The target is an oxidoreductase from an unclassified Gordonia.

Target sequence: MAIRSHSGGERKHDARTVAATLRDVPAATGFFLHHVSAVARFLELLAAPPVHASFTFGHDGRRRGVFDGDASWMVDPRSGGSGSFVDLGIHLTHLIDLIWPNTGVEAIDTEFYSATDGLSDSGGRALLHIGAAEVHVEVSAEVALGFHVAARDDVGRLYRVDDGTLRVDDDLLVEASGADARTALLSFLDQLAGRPNGLRPASLDEAVIAQRSVEAIRRG

Starting minibinder: MSKKKKKTKEELEKELKELKKNIKKFQKEAKKQLKKLFKLKKDLMEYAEEGDEEAKELLAVVNFVIKDLMRGLNMIKNIDDEELREYLRSRN

This is the structural model for those sequences.
């Protein structure tokens, strides 16, 4: 759909028309992390939002050439792409919204890494206050950090998600097994086809909220 | 802890056909939506260049959705039948 050019006073209406168009798109397939068994179980086991947490998400795709050639727009803001802090961090702010619903996020300290390709940041780290919780995040598209969560609740229990495993106070509750991005995608397609499997796709509204949060953190 | 009965070969192949049909449906719809999203992206880039803050936010979301759909399409074309069968054997 094309948006017609209007006077400056009508641009808010045009953007709302665009948002309505996006609601018809099955858009939330990229939020696969809560489909990973260890993450789903971690979210299920939390009785209350943690008081301390750290989130790490990183791969080496920019070093391996994943974003070369025709894909370079994805990391090039001049072509409508974004830096890797936003690109990877949106997955973390989506998880954050699931853990601390309707809770303000304040960036206390931020640092963003330069990418070797020179197109945008390759990631970064941030210290956040989310309500009363202190939360550290780190992302990279040049270093294969993996996916890690460490979260401590208000009675001192320590939850650790390391790639596909979940431990609570060192007790192994979920073994890493079989789940990967392809399995998560197939599970999501089953949900779209109406097969009950206990998973819920994120909505486009959830994506907008997560995007706004990660952009706010990126601005510092 | 009771163990569920294993799927017969016939049940597995029926589910494989159904899953492949759903995959083709997703591929068609995702490609259709990508065309719409690239047109929308072009318009949003014009508004964003004029300083429209809402357009800048929407552009970022549209680009996320485009990347997500392209990633899904790429993953799906690289899944062979045995990988699908393995998934189906573990699916309740």
């Amino acid at each position: 759909m094309a948006i017609r050019s209007h006077s400056g006073g009508e641009r808010k209406h045009d953007a709302r028309t665009v948002a309505a168009t996006l609601r018809d798109v099955p858009a939330a397939t990229g939020f696969f992390l809560h489909h990973v068994s260890a993450v789903a179980r971690f979210l299920e086991l939390l009785a209350a939002p943690p008081v301390h947490a750290s989130f790490t998400f990183g791969h080496d795709g920019r070093r391996r050439g994943v974003f070369d050639g025709d894909a370079s727009w994805m990391v090039d803001p001049r072509s409508g792409g974004s830096g890797s802090f936003v690109d990877l961090g949106i997955h973390l702010t989506h998880l954050i919204d699931l853990i601390w619903p309707n809770t303000g996020v304040e960036a206390i300290d931020t640092e963003f890494y330069s990418a070797t390709d020179g197109l945008s940041d390759s990631g970064g780290r941030a210290l956040l206050h989310i309500g009363a919780a202190e939360v550290h995040v780190e992302v990279s598209a040049e270093v294969a950090l993996g996916f890690h969560v460490a979260a401590r609740d208000d009675v001192g229990r320590l939850y650790r998600v390391d790639d596909g495993t979940l431990r609570v106070d060192d007790d192994l509750l979920v073994e890493a097994s079989g789940a990967d991005a392809r399995t998560a995608l197939l599970s999501f397609l089953d949900q779209l086809a109406g097969r009950p499997n206990g998973l819920r796709p994120a909505s486009l509204d959830e994506a907008v909220i997560a995007q706004r949060s990660v952009e706010a953190i990126r601005r510092g | 802890m009771s163990k569920k009965k294993k799927k017969t070969k016939e049940e597995l192949e029926k589910e494989l056909k159904e899953l492949k049909k759903n995959i083709k449906k997703f591929q068609k719809e995702a490609k259709k939506q990508l065309k719409k999203l690239f047109k929308l992206k072009k318009d949003l880039m014009e508004y964003a260049e004029e300083g429209d803050e809402e357009a800048k936010e929407l552009l970022a979301v549209v680009n996320f959705v485009i990347k997500d759909l392209m990633r899904g399409l790429n993953m799906i074309k690289n899944i062979d039948d045995e990988e699908l069968r393995e998934y189906l054997r573990s699916r309740n």

Every structure and every verdict on binding here comes from computation, not experiment.

How does K41R+L44N+D68E compare with the starting design, our initial template? In binder helix 1, Lys41 hydrogen-bonds to the backbone of target Ser79, and Leu44 rests on target Val18. Asp68, in helix 2, hydrogen-bonds to target Thr29 and Gly30.

Prediction: It matches the template closely and is not kept. The binder shifts, and Asn44 leaves Val18. Arg41 and Glu68 preserve the bonds to the target backbone, which may explain the tolerance.

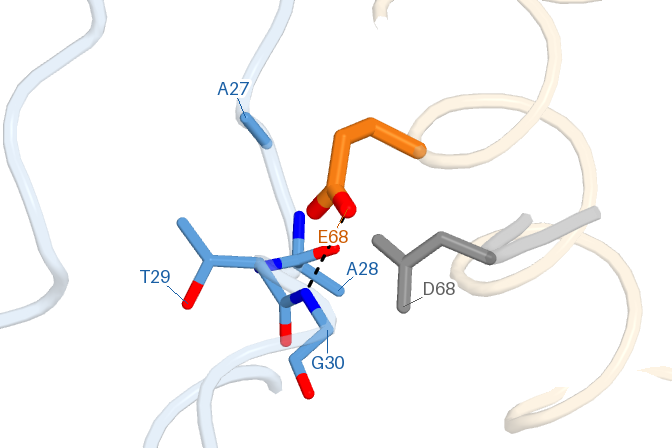
D68E beside target Thr29 and Gly30, with the old side chain gray, the new one orange and target residues blue. These views use one predicted model apiece and draw its polar contacts as dashes; the discussion ignores those that don't recur across predictions.

What should N22F+M70V do to binding? Binder Asn22, in helix 1, grazes target Ala193, while Met70, in helix 2, lies against target Trp73 and Met74.

Prediction: Binding diminishes. Phe22 reaches target Leu189, Leu192 and Ala193, but the shorter Val70 loses Trp73. That loss, or valine's poorer fit in a helix, may outweigh the new packing.

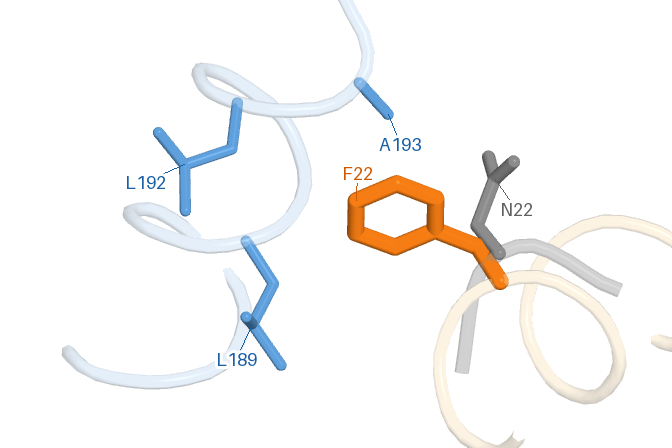
N22F with target Leu189, Leu192 and Ala193.

Does Q33S+D43E make the binder less effective? In its first helix, Gln33 touches target Val25 and Pro26, and Asp43 meets target Ala2 and Ile3.

Prediction: No, more effective, and this mutant becomes the template. Ser33 keeps Val25, while Glu43 hydrogen-bonds to target His13 and packs against it. Binder Leu40 also gains His13, and binder Phe38 gains target Trp73. Glutamate's extra reach may help, though the two changes cannot be judged separately.

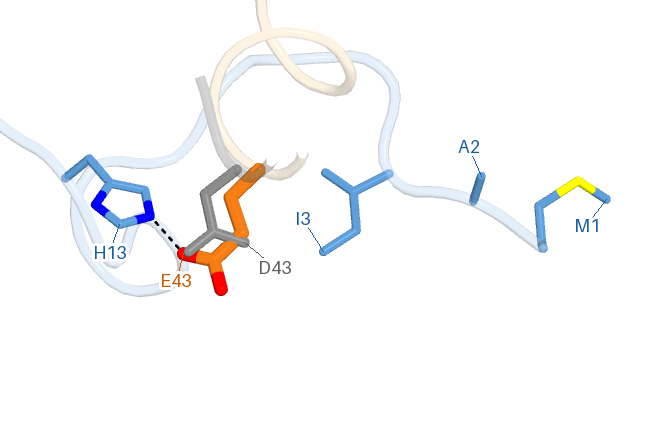
D43E with target Ala2, Ile3 and His13.

Is F38M+N63E a stronger or weaker binder than the template? Binder Phe38, in helix 1, leans on target Trp73, and Asn63, in helix 2, hydrogen-bonds to the backbone of target Gly80.

Prediction: Weaker. Met38 finds no lasting partner, and Glu63 only brushes Trp73 and Gly80. Either loss could matter: methionine has no ring to set against tryptophan, and glutamate cannot donate a hydrogen bond as asparagine can.

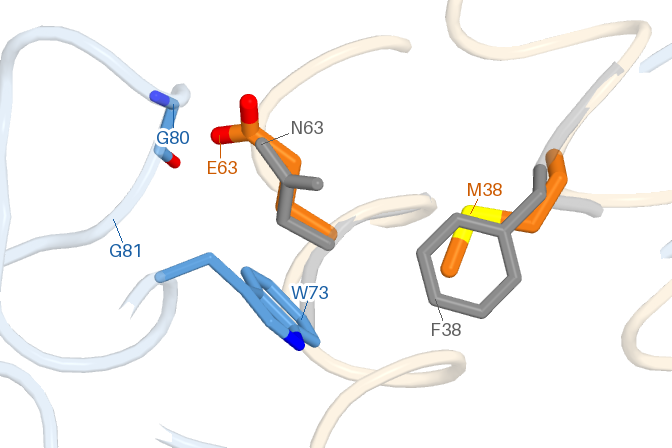
F38M+N63E with target Trp73, Gly80 and Gly81.

How does V65M+G72F measure up? In binder helix 2, Val65 contacts target Leu22, and Gly72 scarcely reaches target Leu185.

Prediction: It falls short of the template. Met65 adds target Val25 and Ala27, and Phe72 meets target Thr29, Phe32 and Leu185. However, binder Leu40 and Leu69 lose target His13 and Val25, respectively. The added bulk may displace packing that already fits.

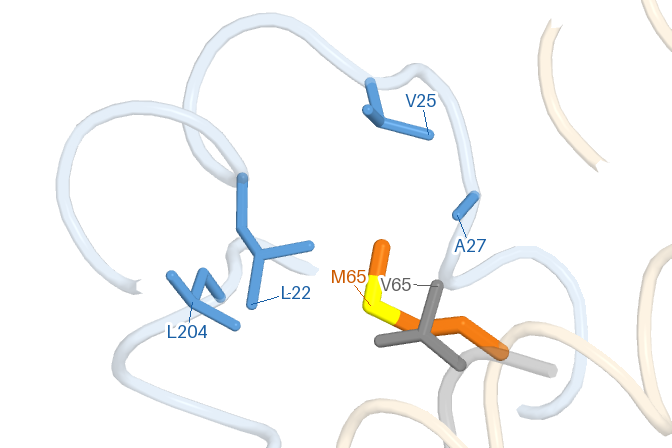
V65M with target Leu22, Val25 and Ala27.

What is the expected effect of S33R+F38L? Along binder helix 1, Ser33 touches target Val25 and Phe38 touches target Trp73.

Prediction: It reduces binding. Arg33 stays on Val25, but Leu38 has no stable contact, and binder Glu43 lets go of target His13. As with methionine, leucine at position 38 fails to hold Trp73, which suggests that the aromatic ring is useful.

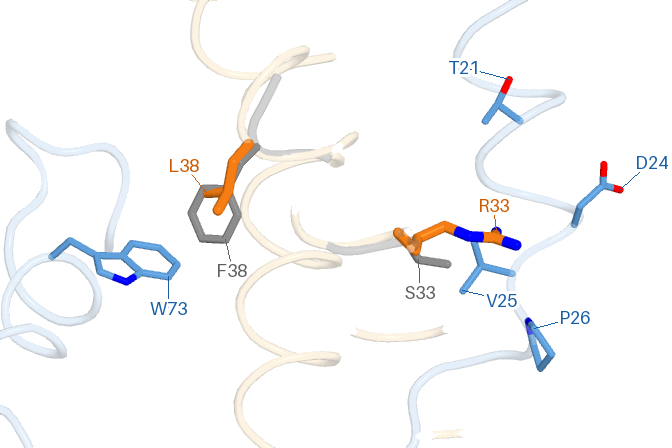
S33R+F38L with target Val25 and Trp73.

Does F26Q+Y87L weaken the binder? Its Phe26, in helix 1, contacts target Pro26 and Leu189. Its Tyr87, in helix 3, lies along target Thr183 and Leu186 and hydrogen-bonds to target Ser187 and Asp190.

Prediction: Yes, greatly. Gln26 touches only target Leu192. Leu87 packs against Leu186 and Leu189 but lacks tyrosine's hydrogen bonds. Both changes remove a broad aromatic surface, and either could account for the drop.

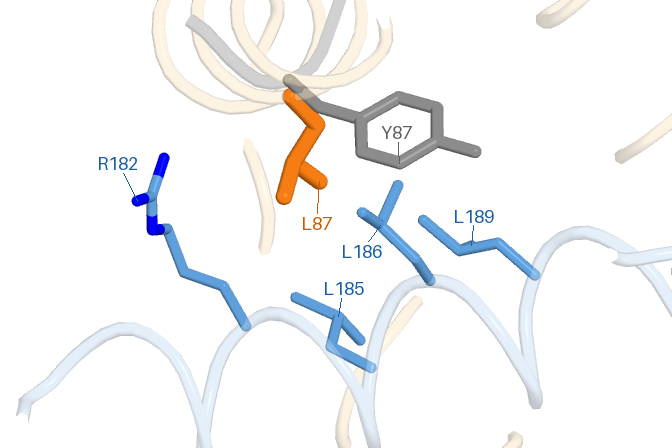
Y87L with target Leu186 and Leu189, the old binder overlaid on the new pose.

Is L37E+Y87E stronger or weaker than the template? Binder Leu37, in helix 1, sits against target Val25, and binder Tyr87 makes its hydrogen bonds to target Ser187 and Asp190.

Prediction: Much weaker. Glu37 hardly meets Val25, and Glu87 retains only target Leu186, which binder Ile79 and Leu84 both lose. A carboxylate probably suits this spot poorly, with a leucine and the acidic Asp190 nearby, although Glu37 may share the blame.

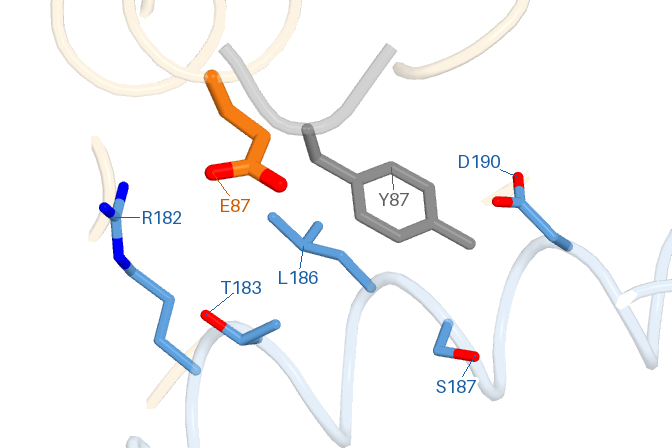
Y87E with target Leu186, Ser187 and Asp190.

How does F26W+E49K compare with the template? In binder helix 1, Phe26 spans target Pro26 and Leu189, while Glu49 has no regular contact with the target.

Prediction: It outperforms the template and takes its place. Trp26 packs among target Pro26, Ala27, Ala28, Phe188 and Leu192, and hydrogen-bonds to the Ala27 backbone. Lys49 remains unengaged. The indole, with its larger surface and NH donor, is the likelier cause, though it is not tested alone.

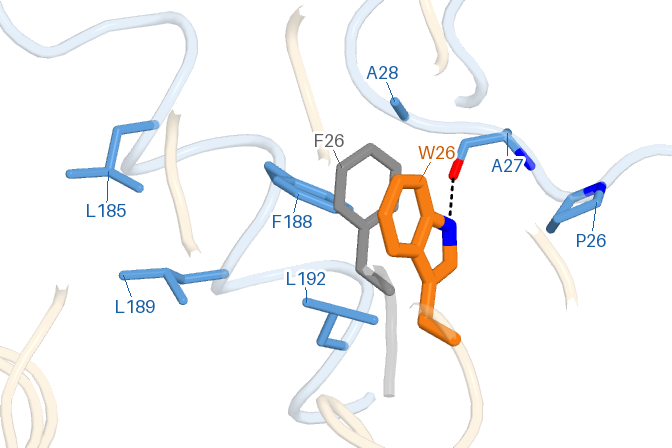
F26W with target Pro26, Ala27, Ala28, Phe188 and Leu192.

What should we expect from E29D+L37R? In binder helix 1, Glu29 skims target Pro26 and Leu37 rests on target Val25.

Prediction: Essentially no effect, so the template stays. Asp29 grazes Val25, while Arg37 forms a salt bridge with target Asp24 and hydrogen-bonds to the backbone of target Thr21 and Leu22. Those gains may be offset by the cost of taking polar groups out of water.

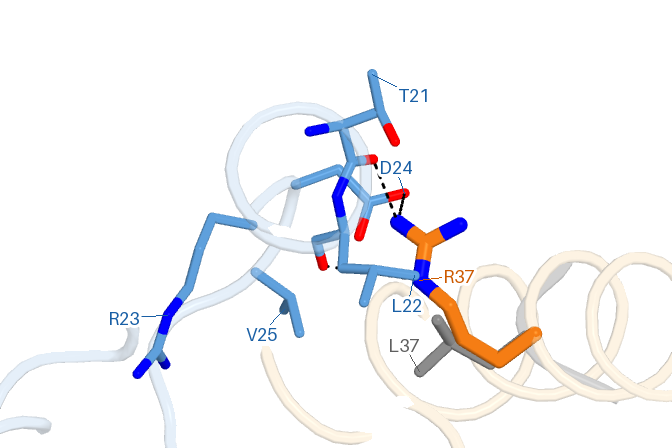
L37R with target Thr21, Leu22, Asp24 and Val25.

Does S33A+F64H leave the binder less effective? Its Ser33, in helix 1, touches target Val25, and its Phe64, in helix 2, touches target Gly30, Phe31 and Ile90.

Prediction: No, about equally effective, and the template is unchanged. Ala33 makes only light contact with target Thr21 and Val25. His64 keeps Phe31 and Ile90, so a smaller ring apparently covers enough of this patch.

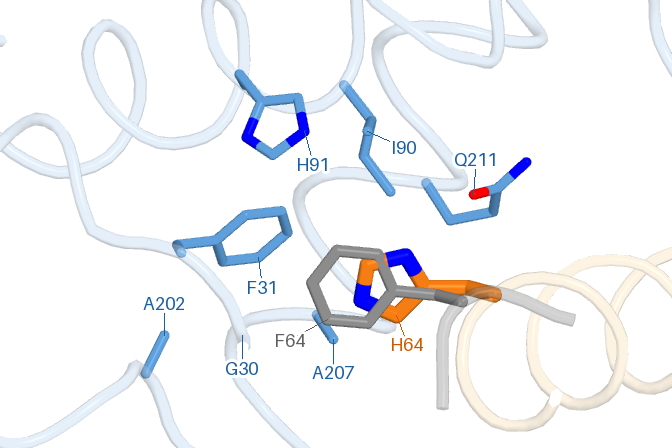
F64H with target Gly30, Phe31 and Ile90.

Does D52H+L58Y bind more strongly or more weakly? Asp52, in a binder loop, forms a salt bridge with target Arg11. Leu58, in helix 2, lies on target Asp14, Ala15 and Val18.

Prediction: Neither, and it is not carried forward. His52 gives up the salt bridge, while Tyr58 keeps the same neighbors. The bridge seems dispensable, and position 58 seems to have room for a ring.

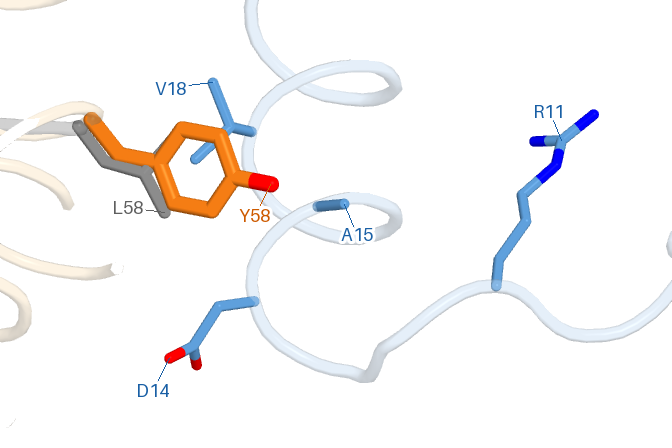
L58Y with target Asp14, Ala15 and Val18.

Where does S33M+Y47W+V65M stand against the template? In binder helix 1, Ser33 touches target Val25, and Tyr47 contacts target Arg11 and hydrogen-bonds to the target's Lys12 backbone. Val65, in helix 2, meets target Leu22.

Prediction: It falls far short. Trp47 spreads over target Lys12 through Ala15 and Val18, and both methionines touch Val25. The binder shifts, and its Leu19 loses target Leu192 and Ala193. Enlarging all three side chains may lever it out of position.

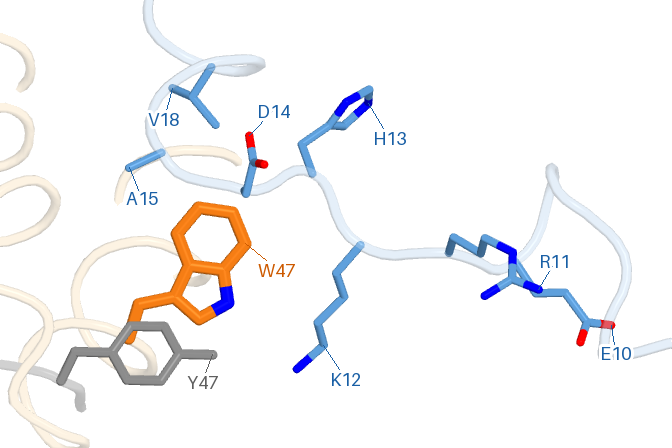
Y47W with target Arg11 through Ala15 and Val18.

How should I23M+F64L+I76L affect binding? Binder Ile23, in helix 1, just reaches target Leu192. In helix 2, Phe64 contacts target Gly30, Phe31 and Ile90, and Ile76 contacts target Phe188.

Prediction: It enhances binding and becomes the template. Met23 remains marginal, Leu64 sits against target Ile90 and Ala207, and Leu76 reaches both Phe188 and Leu192. A better fit of hydrophobic shapes is plausible, but no single change can take the credit.

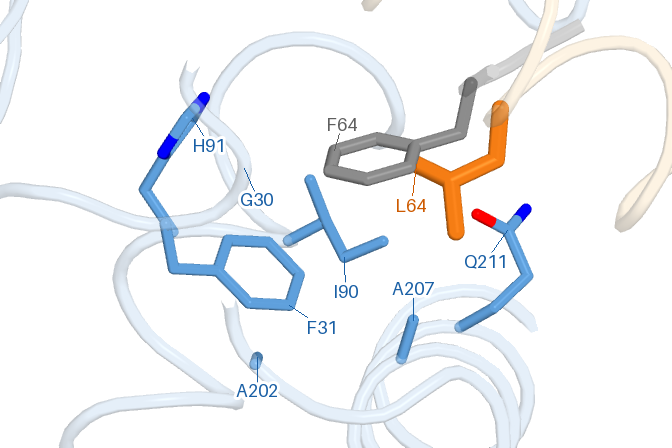
F64L with target Phe31, Ile90 and Ala207.

Does L40M+E53Q+E57Y impair the binder? Its Leu40, in helix 1, nestles against target His13, Val18 and Thr21. In helix 2, Glu53 has no consistent partner, and Glu57 forms a salt bridge with target Arg212.

Prediction: No, it performs about equally, and the template stands. Met40 keeps leucine's contacts and Gln53 stays free. Tyr57 lies against Arg212, perhaps making up for the lost charge pairing.

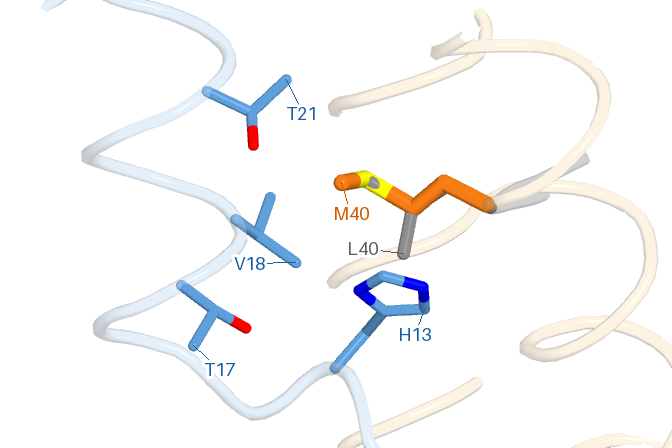
L40M with target His13, Val18 and Thr21.

Is W26R+E53S+L88F the stronger or the weaker binder? Binder Trp26 bridges the target's Pro26 to Ala28 loop and its helical Phe188 and Leu192. Binder Glu53 is unengaged, and Leu88, in helix 3, brushes target Arg195.

Prediction: Far weaker. The binder moves, Arg26 touches only target Ala193, and neither Ser53 nor Phe88 holds on to the target. Replacing the indole with a flexible, charged chain in a largely nonpolar site is the most likely cause.

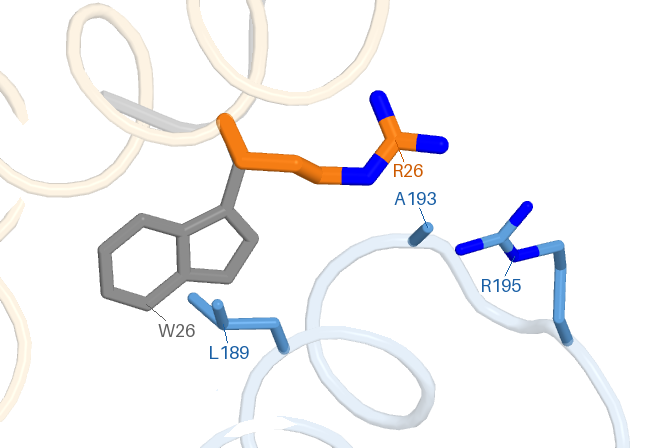
W26R with target Leu189, Ala193 and Arg195, the old binder overlaid on the new pose.

How does E29M+Y47E+A60G fare? In binder helix 1, Glu29 grazes target Pro26 and Tyr47 rests on target Arg11. Ala60, in helix 2, touches target Gln211.

Prediction: It is about level with the template, which is retained. Met29 packs against Pro26, Glu47 hydrogen-bonds to the backbone of target His13, and Gly60 nearly loses Gln211. Modest gains and losses may cancel out.

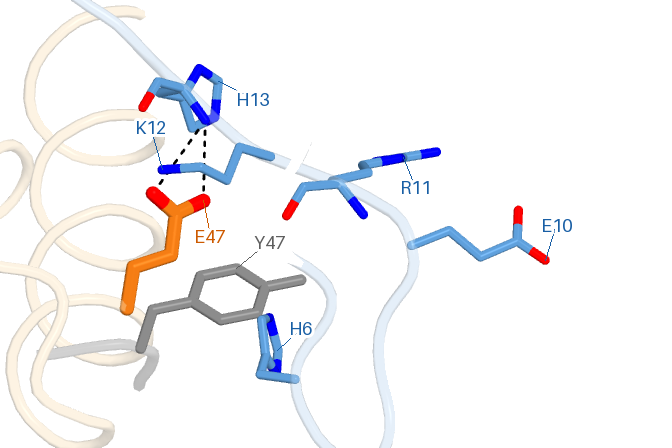
Y47E with target Arg11, Lys12 and His13.

What effect should E57Q+K67M+L84M have? In binder helix 2, Glu57 pairs with target Arg212, while Lys67 lies along target Trp73 and Met74 and forms a salt bridge with target Asp87. Leu84, in helix 3, touches target Leu189.

Prediction: Binding drops sharply. Both salt bridges disappear, Met67 keeps only Met74, and Met84 disengages. Since the mutant containing E57Y tolerates losing the Arg212 bridge, suspicion falls mainly on positions 67 and 84.

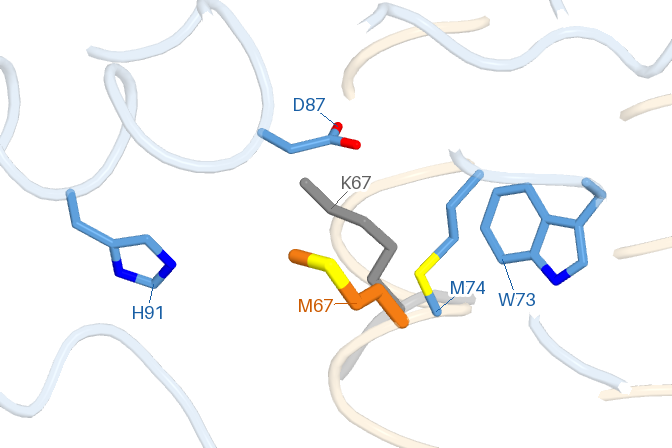
K67M with target Trp73, Met74 and Asp87.

The best design overall carries Q33S+D43E, F26W+E49K and I23M+F64L+I76L. It is predicted to bind far better than the start, with a confidently modelled interface.

Final sequence: MSKKKKKTKEELEKELKELKKNMKKWQKEAKKSLKKLFKLKKELMEYAKEGDEEAKELLAVVNLVIKDLMRGLNMLKNIDDEELREYLRSRN

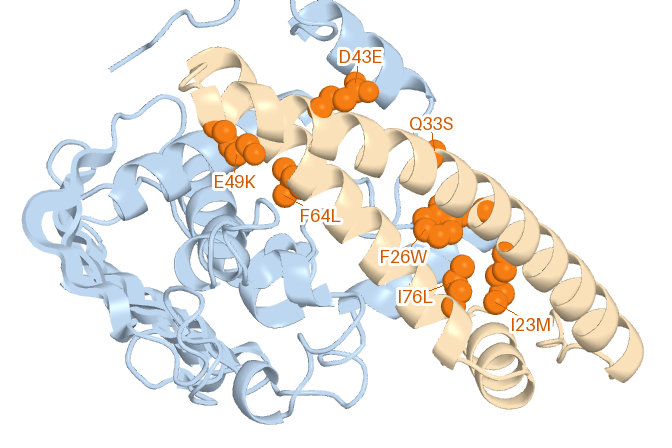
The final complex, with the target pale blue, the binder pale orange and side chains that differ from the start as orange spheres.

The predictions favor a binder with aromatic anchors, though every mutant combines changes, so individual roles are inferred. Binder position 26 does best as tryptophan, linking the target's Pro26 loop to its Phe188 and Leu192. Binder Phe38 supplies a ring against target Trp73, and binder Tyr87 combines packing on target Leu186 with hydrogen bonding to target Asp190.

Around these anchors, the models favor leucines at binder positions 64 and 76 and compact residues at 33 and 65. They also favor well-matched polar groups: binder Glu43 for target His13, binder Asn63 for the backbone of target Gly80, and binder Lys67 for target Asp87. Binder positions 29, 40, 52 and 58 look more forgiving.

What the predictions discourage is removing the anchoring rings, putting charges in their place, or adding bulk at several positions facing target Leu22 and Val25. A larger side chain can gain neighbors while the rest of the binder loses its fit.